The site on this bacterial integron gene cassette protein posed a problem of covering an uneven, largely nonpolar surface. Its helices presented methionine, aliphatic and aromatic side chains, next to a proline-containing loop and a few charged groups. An 80-residue minibinder was modified against it in steps, each made on the best design so far, called the current lead. Nothing was measured experimentally: all structures and effects came from a model that predicts protein structure.

Target sequence: MTTDPHIHVEQKVLEAGAAMRGVITSMLGRAVDAPSVVTTGCGIEVPYAMTSTRPESVTCLPCRQHAHREYLRFADQVERLSQNPVMPIDGDAVSKIRDLAKRFS

Starting binder sequence: QSFKFSKKQKKEIKKLAKKLKKKLGFTDLNADDLIDIVGKFPFKSEKQLEKFLEMIKDAIDKGDKSFFNNLIFIAYISNQ

A model of the two together, with the target as the first chain:
Amino acid sequence: MTTDPHIHVEQKVLEAGAAMRGVITSMLGRAVDAPSVVTTGCGIEVPYAMTSTRPESVTCLPCRQHAHREYLRFADQVERLSQNPVMPIDGDAVSKIRDLAKRFS
Amino acid sequence: QSFKFSKKQKKEIKKLAKKLKKKLGFTDLNADDLIDIVGKFPFKSEKQLEKFLEMIKDAIDKGDKSFFNNLIFIAYISNQ
Repeated sequence: MTTDPHIHVEQKVLEAGAAMRGVITSMLGRAVDAPSVVTTGCGIEVPYAMTSTRPESVTCLPCRQHAHREYLRFADQVERLSQNPVMPIDGDAVSKIRDLAKRFS
Repeated sequence: QSFKFSKKQKKEIKKLAKKLKKKLGFTDLNADDLIDIVGKFPFKSEKQLEKFLEMIKDAIDKGDKSFFNNLIFIAYISNQ
């Protein structure tokens, strides 16, 4: 078993994990409590400091593949949601999500 | 650019924030946060906003965590 110091992504990239903290810190301008340990996209538990939401910082290949698949799946969901005229979704939202997915590939 | 909410609309959003915390476990968001998040969406009319808030309320009542997570992330991505 190695202890290589890879940078990972949280397994739950789209739920109450990294994305939610990203919204609170970058959009709303507030500090949030982060967990000390998180489950990664590759299925291990690591200190939170060994994770990133930035594709360019993530070095763990299985975590990159996990995030890539999750963001592509999310883009398809948003595309379907955008067909509902009640949904106030910006015209470039789907392309932005697909670009983010590409940055993890 | 935030949508300008009426007093009534802000009150409704604050109620939804309490339900969201209680029913779906989103404890990191307060009521003002939800007002800010909803305000980031490009509403075309007050009618669209009202229908959207009804949809959020329905999702919370049904425990549809996935729908709400999708909305939060859409707001995040749209503001990057």

## Step 1: I72M and I77L

Both mutations lay in binder helix 4, where Ile72 touched target Met20 and Val23, and Ile77 touched target Lys96 and Ile97. The pair was predicted to be tolerated, without gain, and was not kept. Met72 retained the same partners, while Leu77 exchanged target Lys96 for Phe74, suggesting some latitude among nonpolar side chains of similar size.

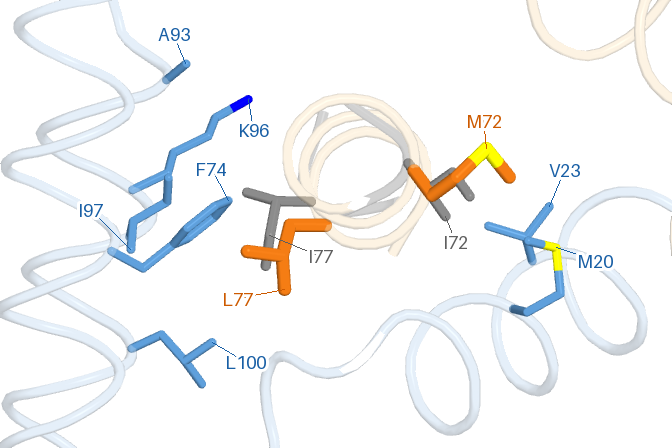
I72M and I77L, with old side chains gray, new ones orange and target residues blue, including Met20, Val23, Phe74 and Ile97. These views use one predicted model apiece and draw its polar contacts as dashes; the text goes by what most predictions agree on, which may be fewer bonds.

## Step 2: F41W and Q48T

Binder loop residue Phe41 rested on target Pro88. Gln48, in helix 3, touched target Val86 and Pro88 and hydrogen-bonded to the backbone of Pro85 and Val86. Together, the mutations were predicted to weaken binding and were discarded. Trp41 added a hydrogen bond to the Pro88 backbone, but Thr48 only grazed that proline. Threonine was probably too short to replace glutamine's bonds, although either mutation could have contributed.

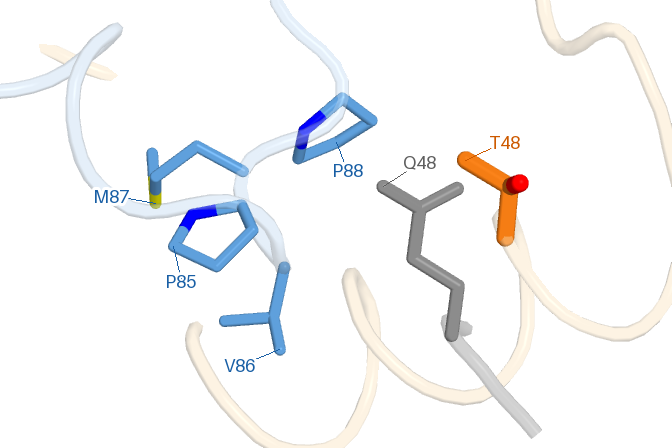
Q48T beside target Pro85, Val86, Met87 and Pro88.

## Step 3: F43Y

Phe43, in the same binder loop, also lay against target Pro88. Computed binding went up with tyrosine, and this variant became the current lead. Tyr43 preserved the ring-on-proline contact and acquired no new partner. Its hydroxyl may have suited a partly exposed position, but the contacts did not explain the gain.

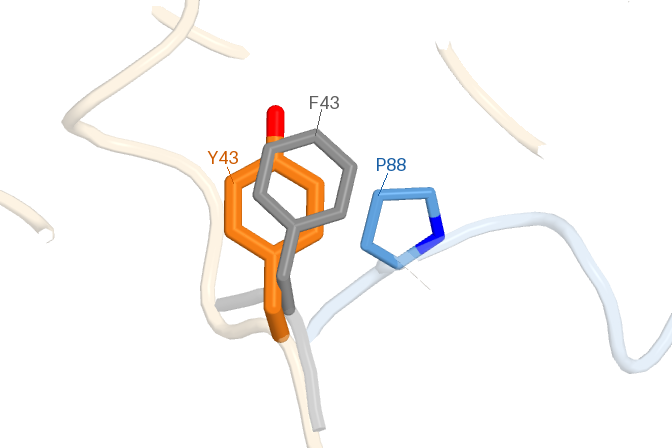
F43Y next to target Pro88.

## Step 4: A31G

Ala31, in binder helix 2, had no persistent contact with the target. Removing its methyl group left computed binding about the same, and the current lead stood. Gly31 made no steady contact either, and any cost of its greater flexibility appeared small.

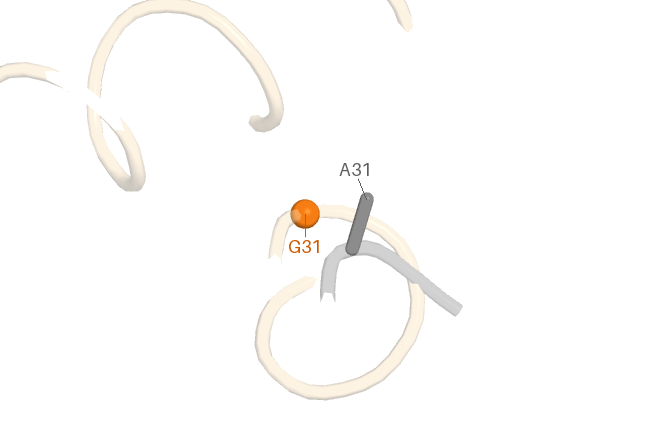
A31G, with no target residue near enough to draw.

## Step 5: D28L

Binder loop residue Asp28 formed a hydrogen bond through its backbone to target Arg30. Leucine was computed to be neutral and was not adopted. Leu28 touched target Ile24 and preserved the bond, presumably because a main-chain interaction did not require the acidic side chain.

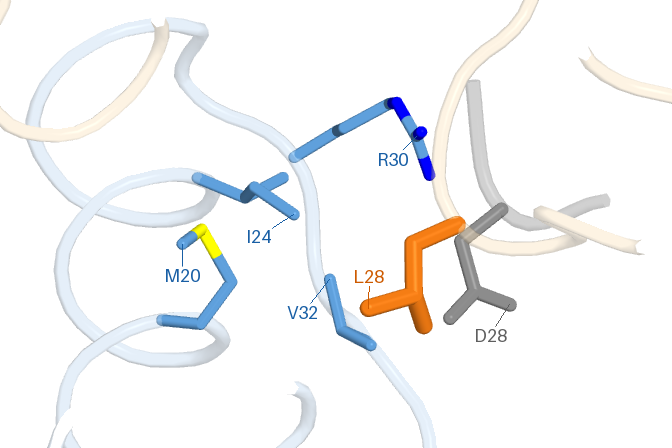
D28L among target Met20, Ile24, Arg30 and Val32.

## Step 6: Q48G and F73R

Binder Gln48 bonded to the backbone of the target loop, while Phe73 of helix 4 sat among target Leu14, Ala19, Tyr71 and Phe74. Replacing both was predicted to be damaging, so the current lead remained. Gly48 had no lasting contact. Arg73 still touched Leu14 and Phe74, and hydrogen-bonded to target Gln77 and the Leu14 backbone. These bonds apparently could not offset the missing glutamine, the charge in nonpolar surroundings, or both.

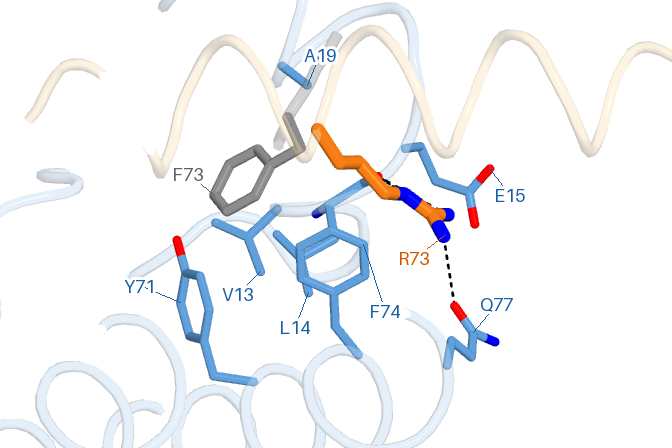
F73R with target residues including Leu14, Ala19, Tyr71, Phe74 and Gln77.

## Step 7: D28Q

Binder Asp28, with its backbone bond to target Arg30, was changed to an uncharged amide. Computed binding hardly moved, and aspartate was retained. Like leucine, Gln28 reached target Ile24 and kept the bond, again suggesting that side-chain identity mattered little here.

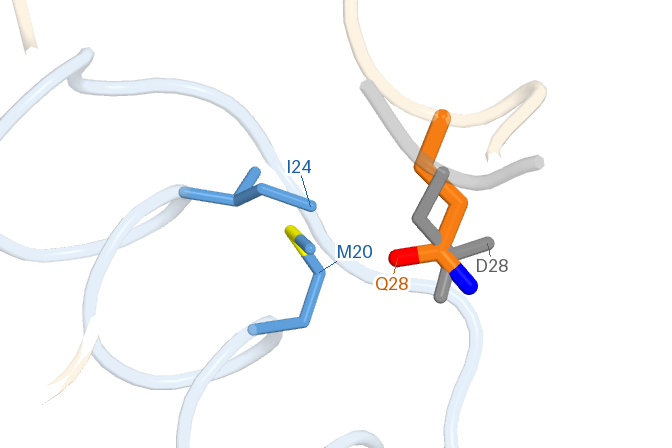
D28Q near target Met20 and Ile24.

## Step 8: L16F

Leu16 belonged to binder helix 1 and had no regular partner on the target. Phenylalanine was predicted to be tolerated, but offered no advantage and was set aside. Phe16 also stayed out of the interface, and the binder seemed able to accommodate its ring.

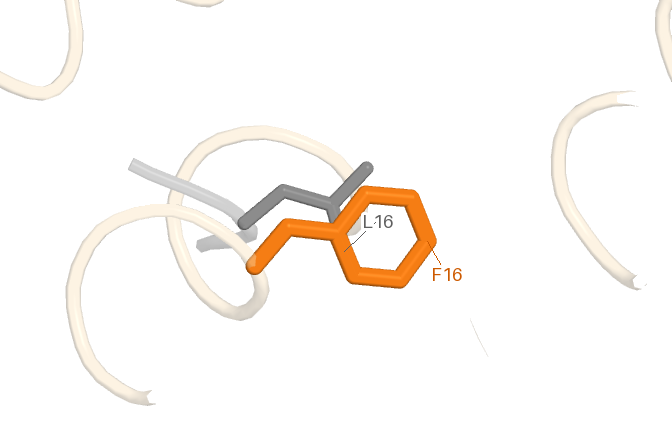
L16F, with no target residue within drawing distance.

## Step 9: F41V and I77Q

This step altered binder Phe41, on target Pro88, and binder Ile77, on target Lys96 and Ile97. Computed binding went down sharply, and the variant was rejected. The model could not place the binder with confidence, so no new contacts could be assigned. Shrinking an aromatic residue while making an aliphatic one polar may have undermined two patches at once, but their shares were unresolved.

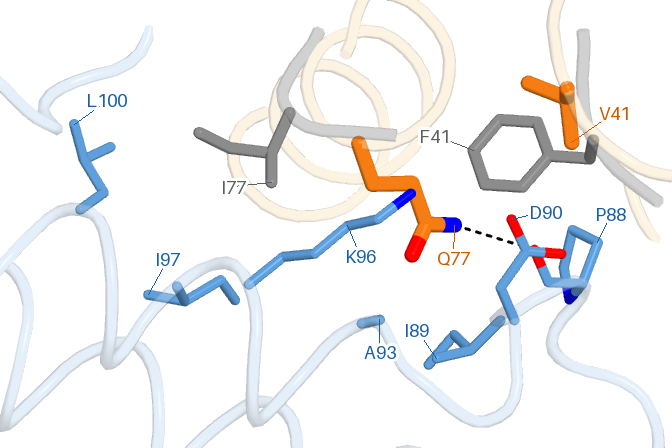
F41V and I77Q with target residues including Pro88, Ile89, Lys96 and Ile97.

## Step 10: D28I and F73M

Binder Asp28 bonded to target Arg30, and binder Phe73 contacted target Leu14, Ala19, Tyr71 and Phe74. The double mutation was computed to be neither favorable nor unfavorable and was not carried forward. Ile28 kept the backbone bond and touched target Ile24, while Met73 held all the ring's partners except Tyr71. A flexible nonpolar chain thus seemed an adequate substitute.

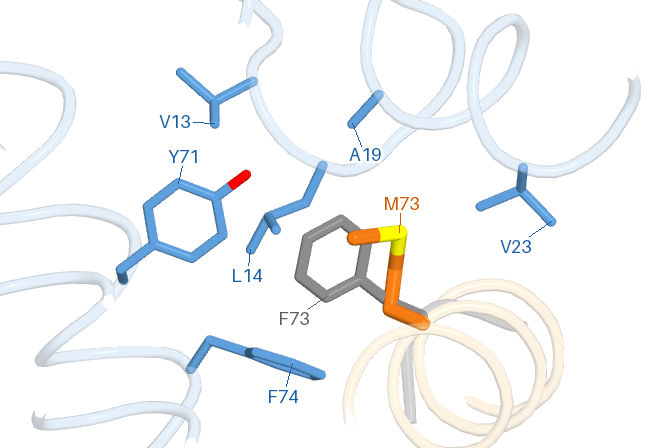
F73M with nearby target residues including Leu14, Ala19, Tyr71 and Phe74.

## Step 11: Y43F and F68Q

Binder Tyr43, on target Pro88, reverted to phenylalanine, and Phe68, a helix 4 residue without steady target contact, became glutamine. The combination was computed to be unfavorable and was dropped. Phe43 still met Pro88 and Gln68 found no partner, while other contacts shifted, with binder Phe52 leaving target Met87. The reversion probably undid the gain of step 3; any further cost from Gln68 could not be separated.

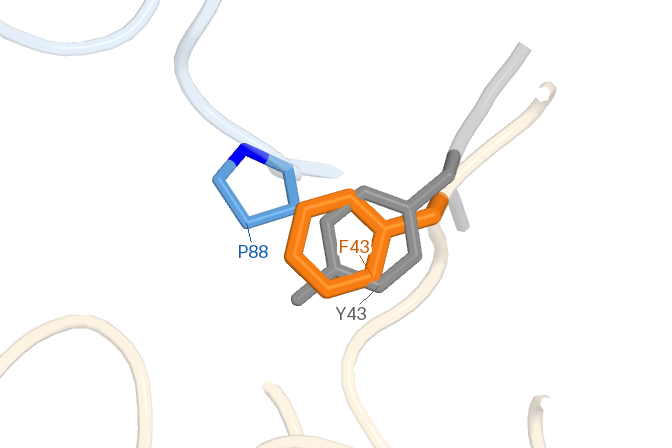
Y43F beside target Pro88.

## Step 12: F41W

Binder Phe41, lying against target Pro88, was now enlarged without an accompanying mutation. Tryptophan was predicted to weaken binding, and phenylalanine stayed. Trp41 still touched Pro88, without the hydrogen bond seen in step 2. The contacts gave no clear cause, although the larger ring may have fitted the loop less well.

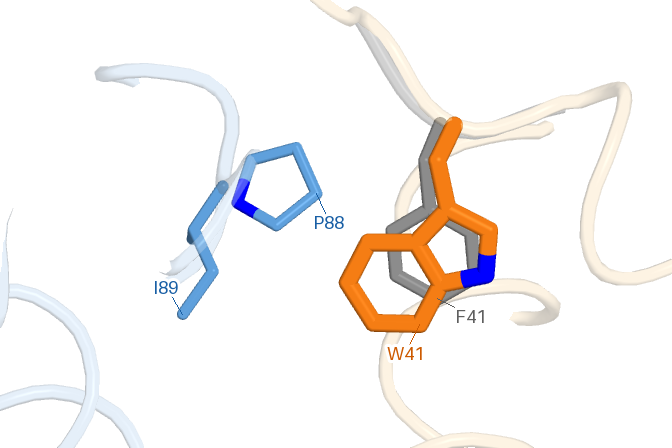
F41W near target Pro88 and Ile89.

## Step 13: F68I and F73M

Two phenylalanines of binder helix 4 were replaced: Phe68, outside the interface, and Phe73, against target Leu14, Ala19, Tyr71 and Phe74. The pair was predicted to strengthen binding and entered the current lead. Ile68 made no steady contact, and Met73 again gave up Tyr71. Binder Ile77 now reached target Tyr71 and Phe74 and left Lys96. Smaller side chains may have let the helix settle differently, though neither mutation was tested alone.

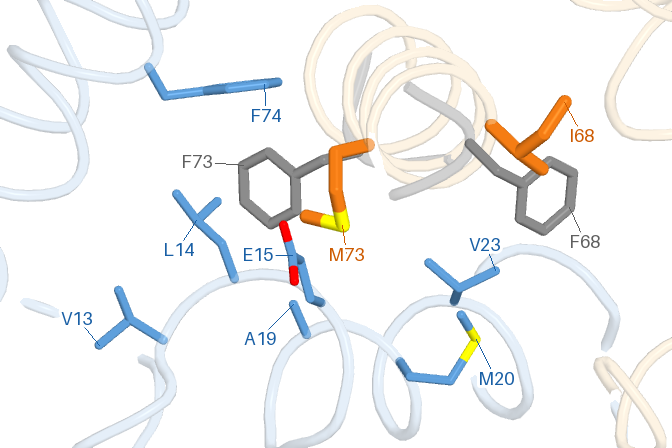
F68I and F73M with target residues including Leu14, Ala19, Val23 and Phe74.

## Step 14: E54D

Glu54, in binder helix 3, did not consistently touch the target. Shortening it had no appreciable effect on computed binding, and the current lead was unchanged. Asp54 likewise lay outside the interface and carried the same charge, which probably accounted for the indifference.

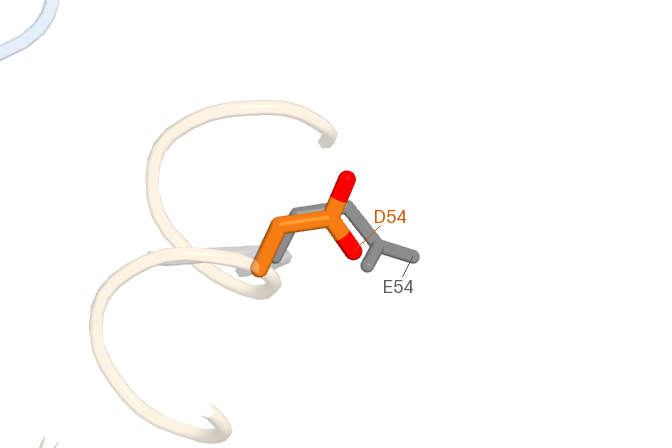
E54D, with no target residue close enough to show.

## Step 15: K19M and Y76L

Lys19 of binder helix 1 lacked a stable target contact, whereas Tyr76 of helix 4 spanned target Gly22, Val23 and Met27. With both replaced, computed binding went down, and neither mutation was kept. Met19 remained unengaged, and Leu76 no longer reached Met27. A broad ring may have covered the surface around the glycine better, although an effect of K19M could not be excluded.

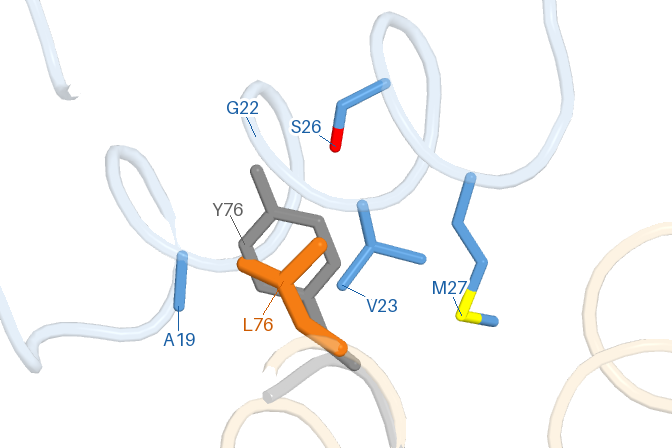
Y76L facing target Ala19, Gly22, Val23, Ser26 and Met27.

## Step 16: D33N and Y76D

Asp33, in binder helix 2, touched target Leu28 and formed a salt bridge with Arg30; binder Tyr76 covered target Gly22, Val23 and Met27. These mutations were predicted to be damaging and were discarded. Asn33 kept only Leu28, and the bond from binder Asp28 to Arg30 also vanished. Asp76 touched Val23 and hydrogen-bonded to target Ser26, which was probably poor compensation for losing both a charge pair and aromatic coverage.

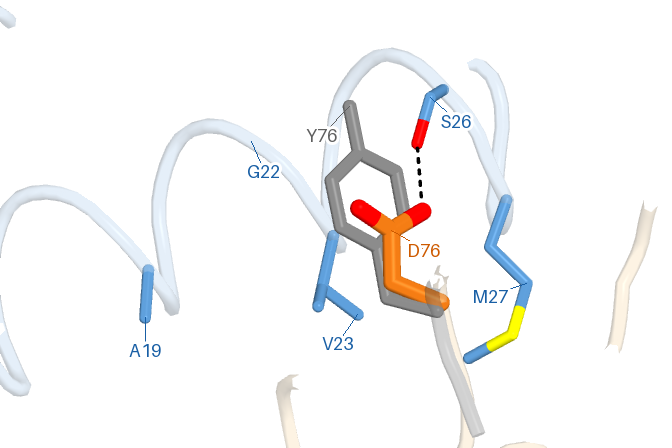
Y76D facing target Ala19, Gly22, Val23, Ser26 and Met27.

## Step 17: I37W and P42S

Ile37 of binder helix 2 leaned on target Met27, and binder loop residue Pro42 on target Pro88 and Asp90. The variant was computed to be unfavorable, leaving the current lead in place. Both new residues made only glancing contact with those partners, and binder Ile72 and Ala75 lost target Val23 and Met27, respectively. Tryptophan's bulk, a looser loop without proline, or both may have disturbed the fit.

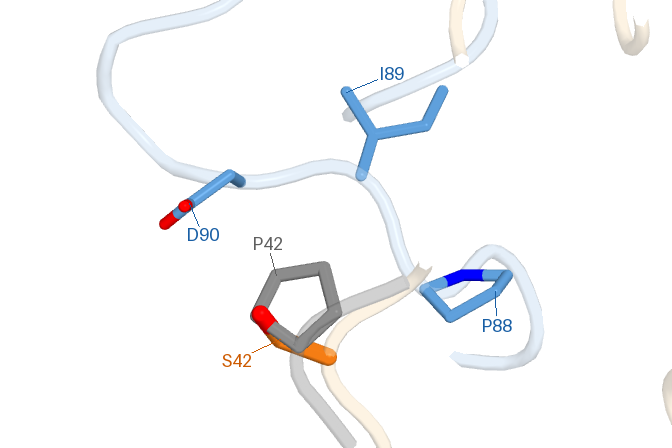
P42S beside target Pro88, Ile89 and Asp90.

## Step 18: D58K and L71V

Asp58, in binder helix 3, had no steady target partner, and Leu71, in helix 4, only brushed target Met87. Changing both was predicted to be advantageous, and the variant became the current lead. Neither Lys58 nor Val71 held a target contact, so the interface offered no direct explanation. Altered surface charge or packing within the binder may have been responsible.

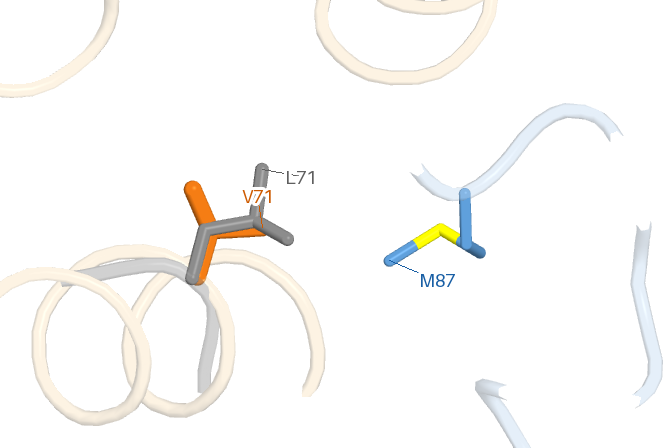
L71V near target Met87.

## The resulting design and the preferences of the site

The best design overall came from step 18 and carried F43Y, D58K, F68I, L71V and F73M. Its computed binding was far better than that of the starting design, and its interface was predicted with confidence.

Final binder sequence: QSFKFSKKQKKEIKKLAKKLKKKLGFTDLNADDLIDIVGKFPYKSEKQLEKFLEMIKKAIDKGDKSFINNVIMIAYISNQ

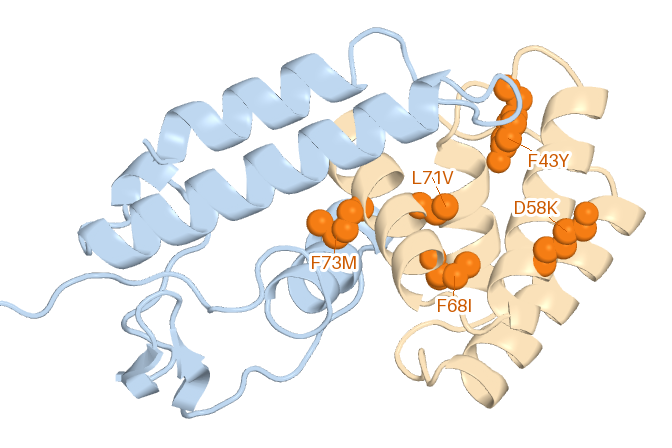
The final complex, with the target pale blue, the binder pale orange and side chains that differ from the start as orange spheres.

The predictions favored a binder that covered two nonpolar regions. Against the target helices, binder Ile37, Ile72, Met73, Ile74, Tyr76 and Ile77 supplied much of the packing. Medium-sized nonpolar chains suited positions 72 and 77, methionine or phenylalanine suited 73, and tyrosine suited 76. At the target loop, binder Phe41, Pro42, Tyr43 and Phe52 gathered around Pro88, with phenylalanine preferred to tryptophan at 41 and tyrosine to phenylalanine at 43.

The favored designs also kept binder Gln48, long enough to bond to the target loop's backbone, and acidic Asp33 opposite target Arg30. Binder position 28 bonded through its main chain and accepted varied side chains, while positions 58, 68 and 71 changed in favorable steps despite having little or no target contact.

The predictions argued against extra bulk at 41 and, on the evidence of paired mutations only, against valine at 41, tryptophan at 37, loss of Pro42 or the Tyr76 ring, a shortened Gln48, a neutralized Asp33, and polar residues at 73 or 77. In the variants tested, new hydrogen bonds did not appear to repay the loss of nonpolar packing and existing polar contacts.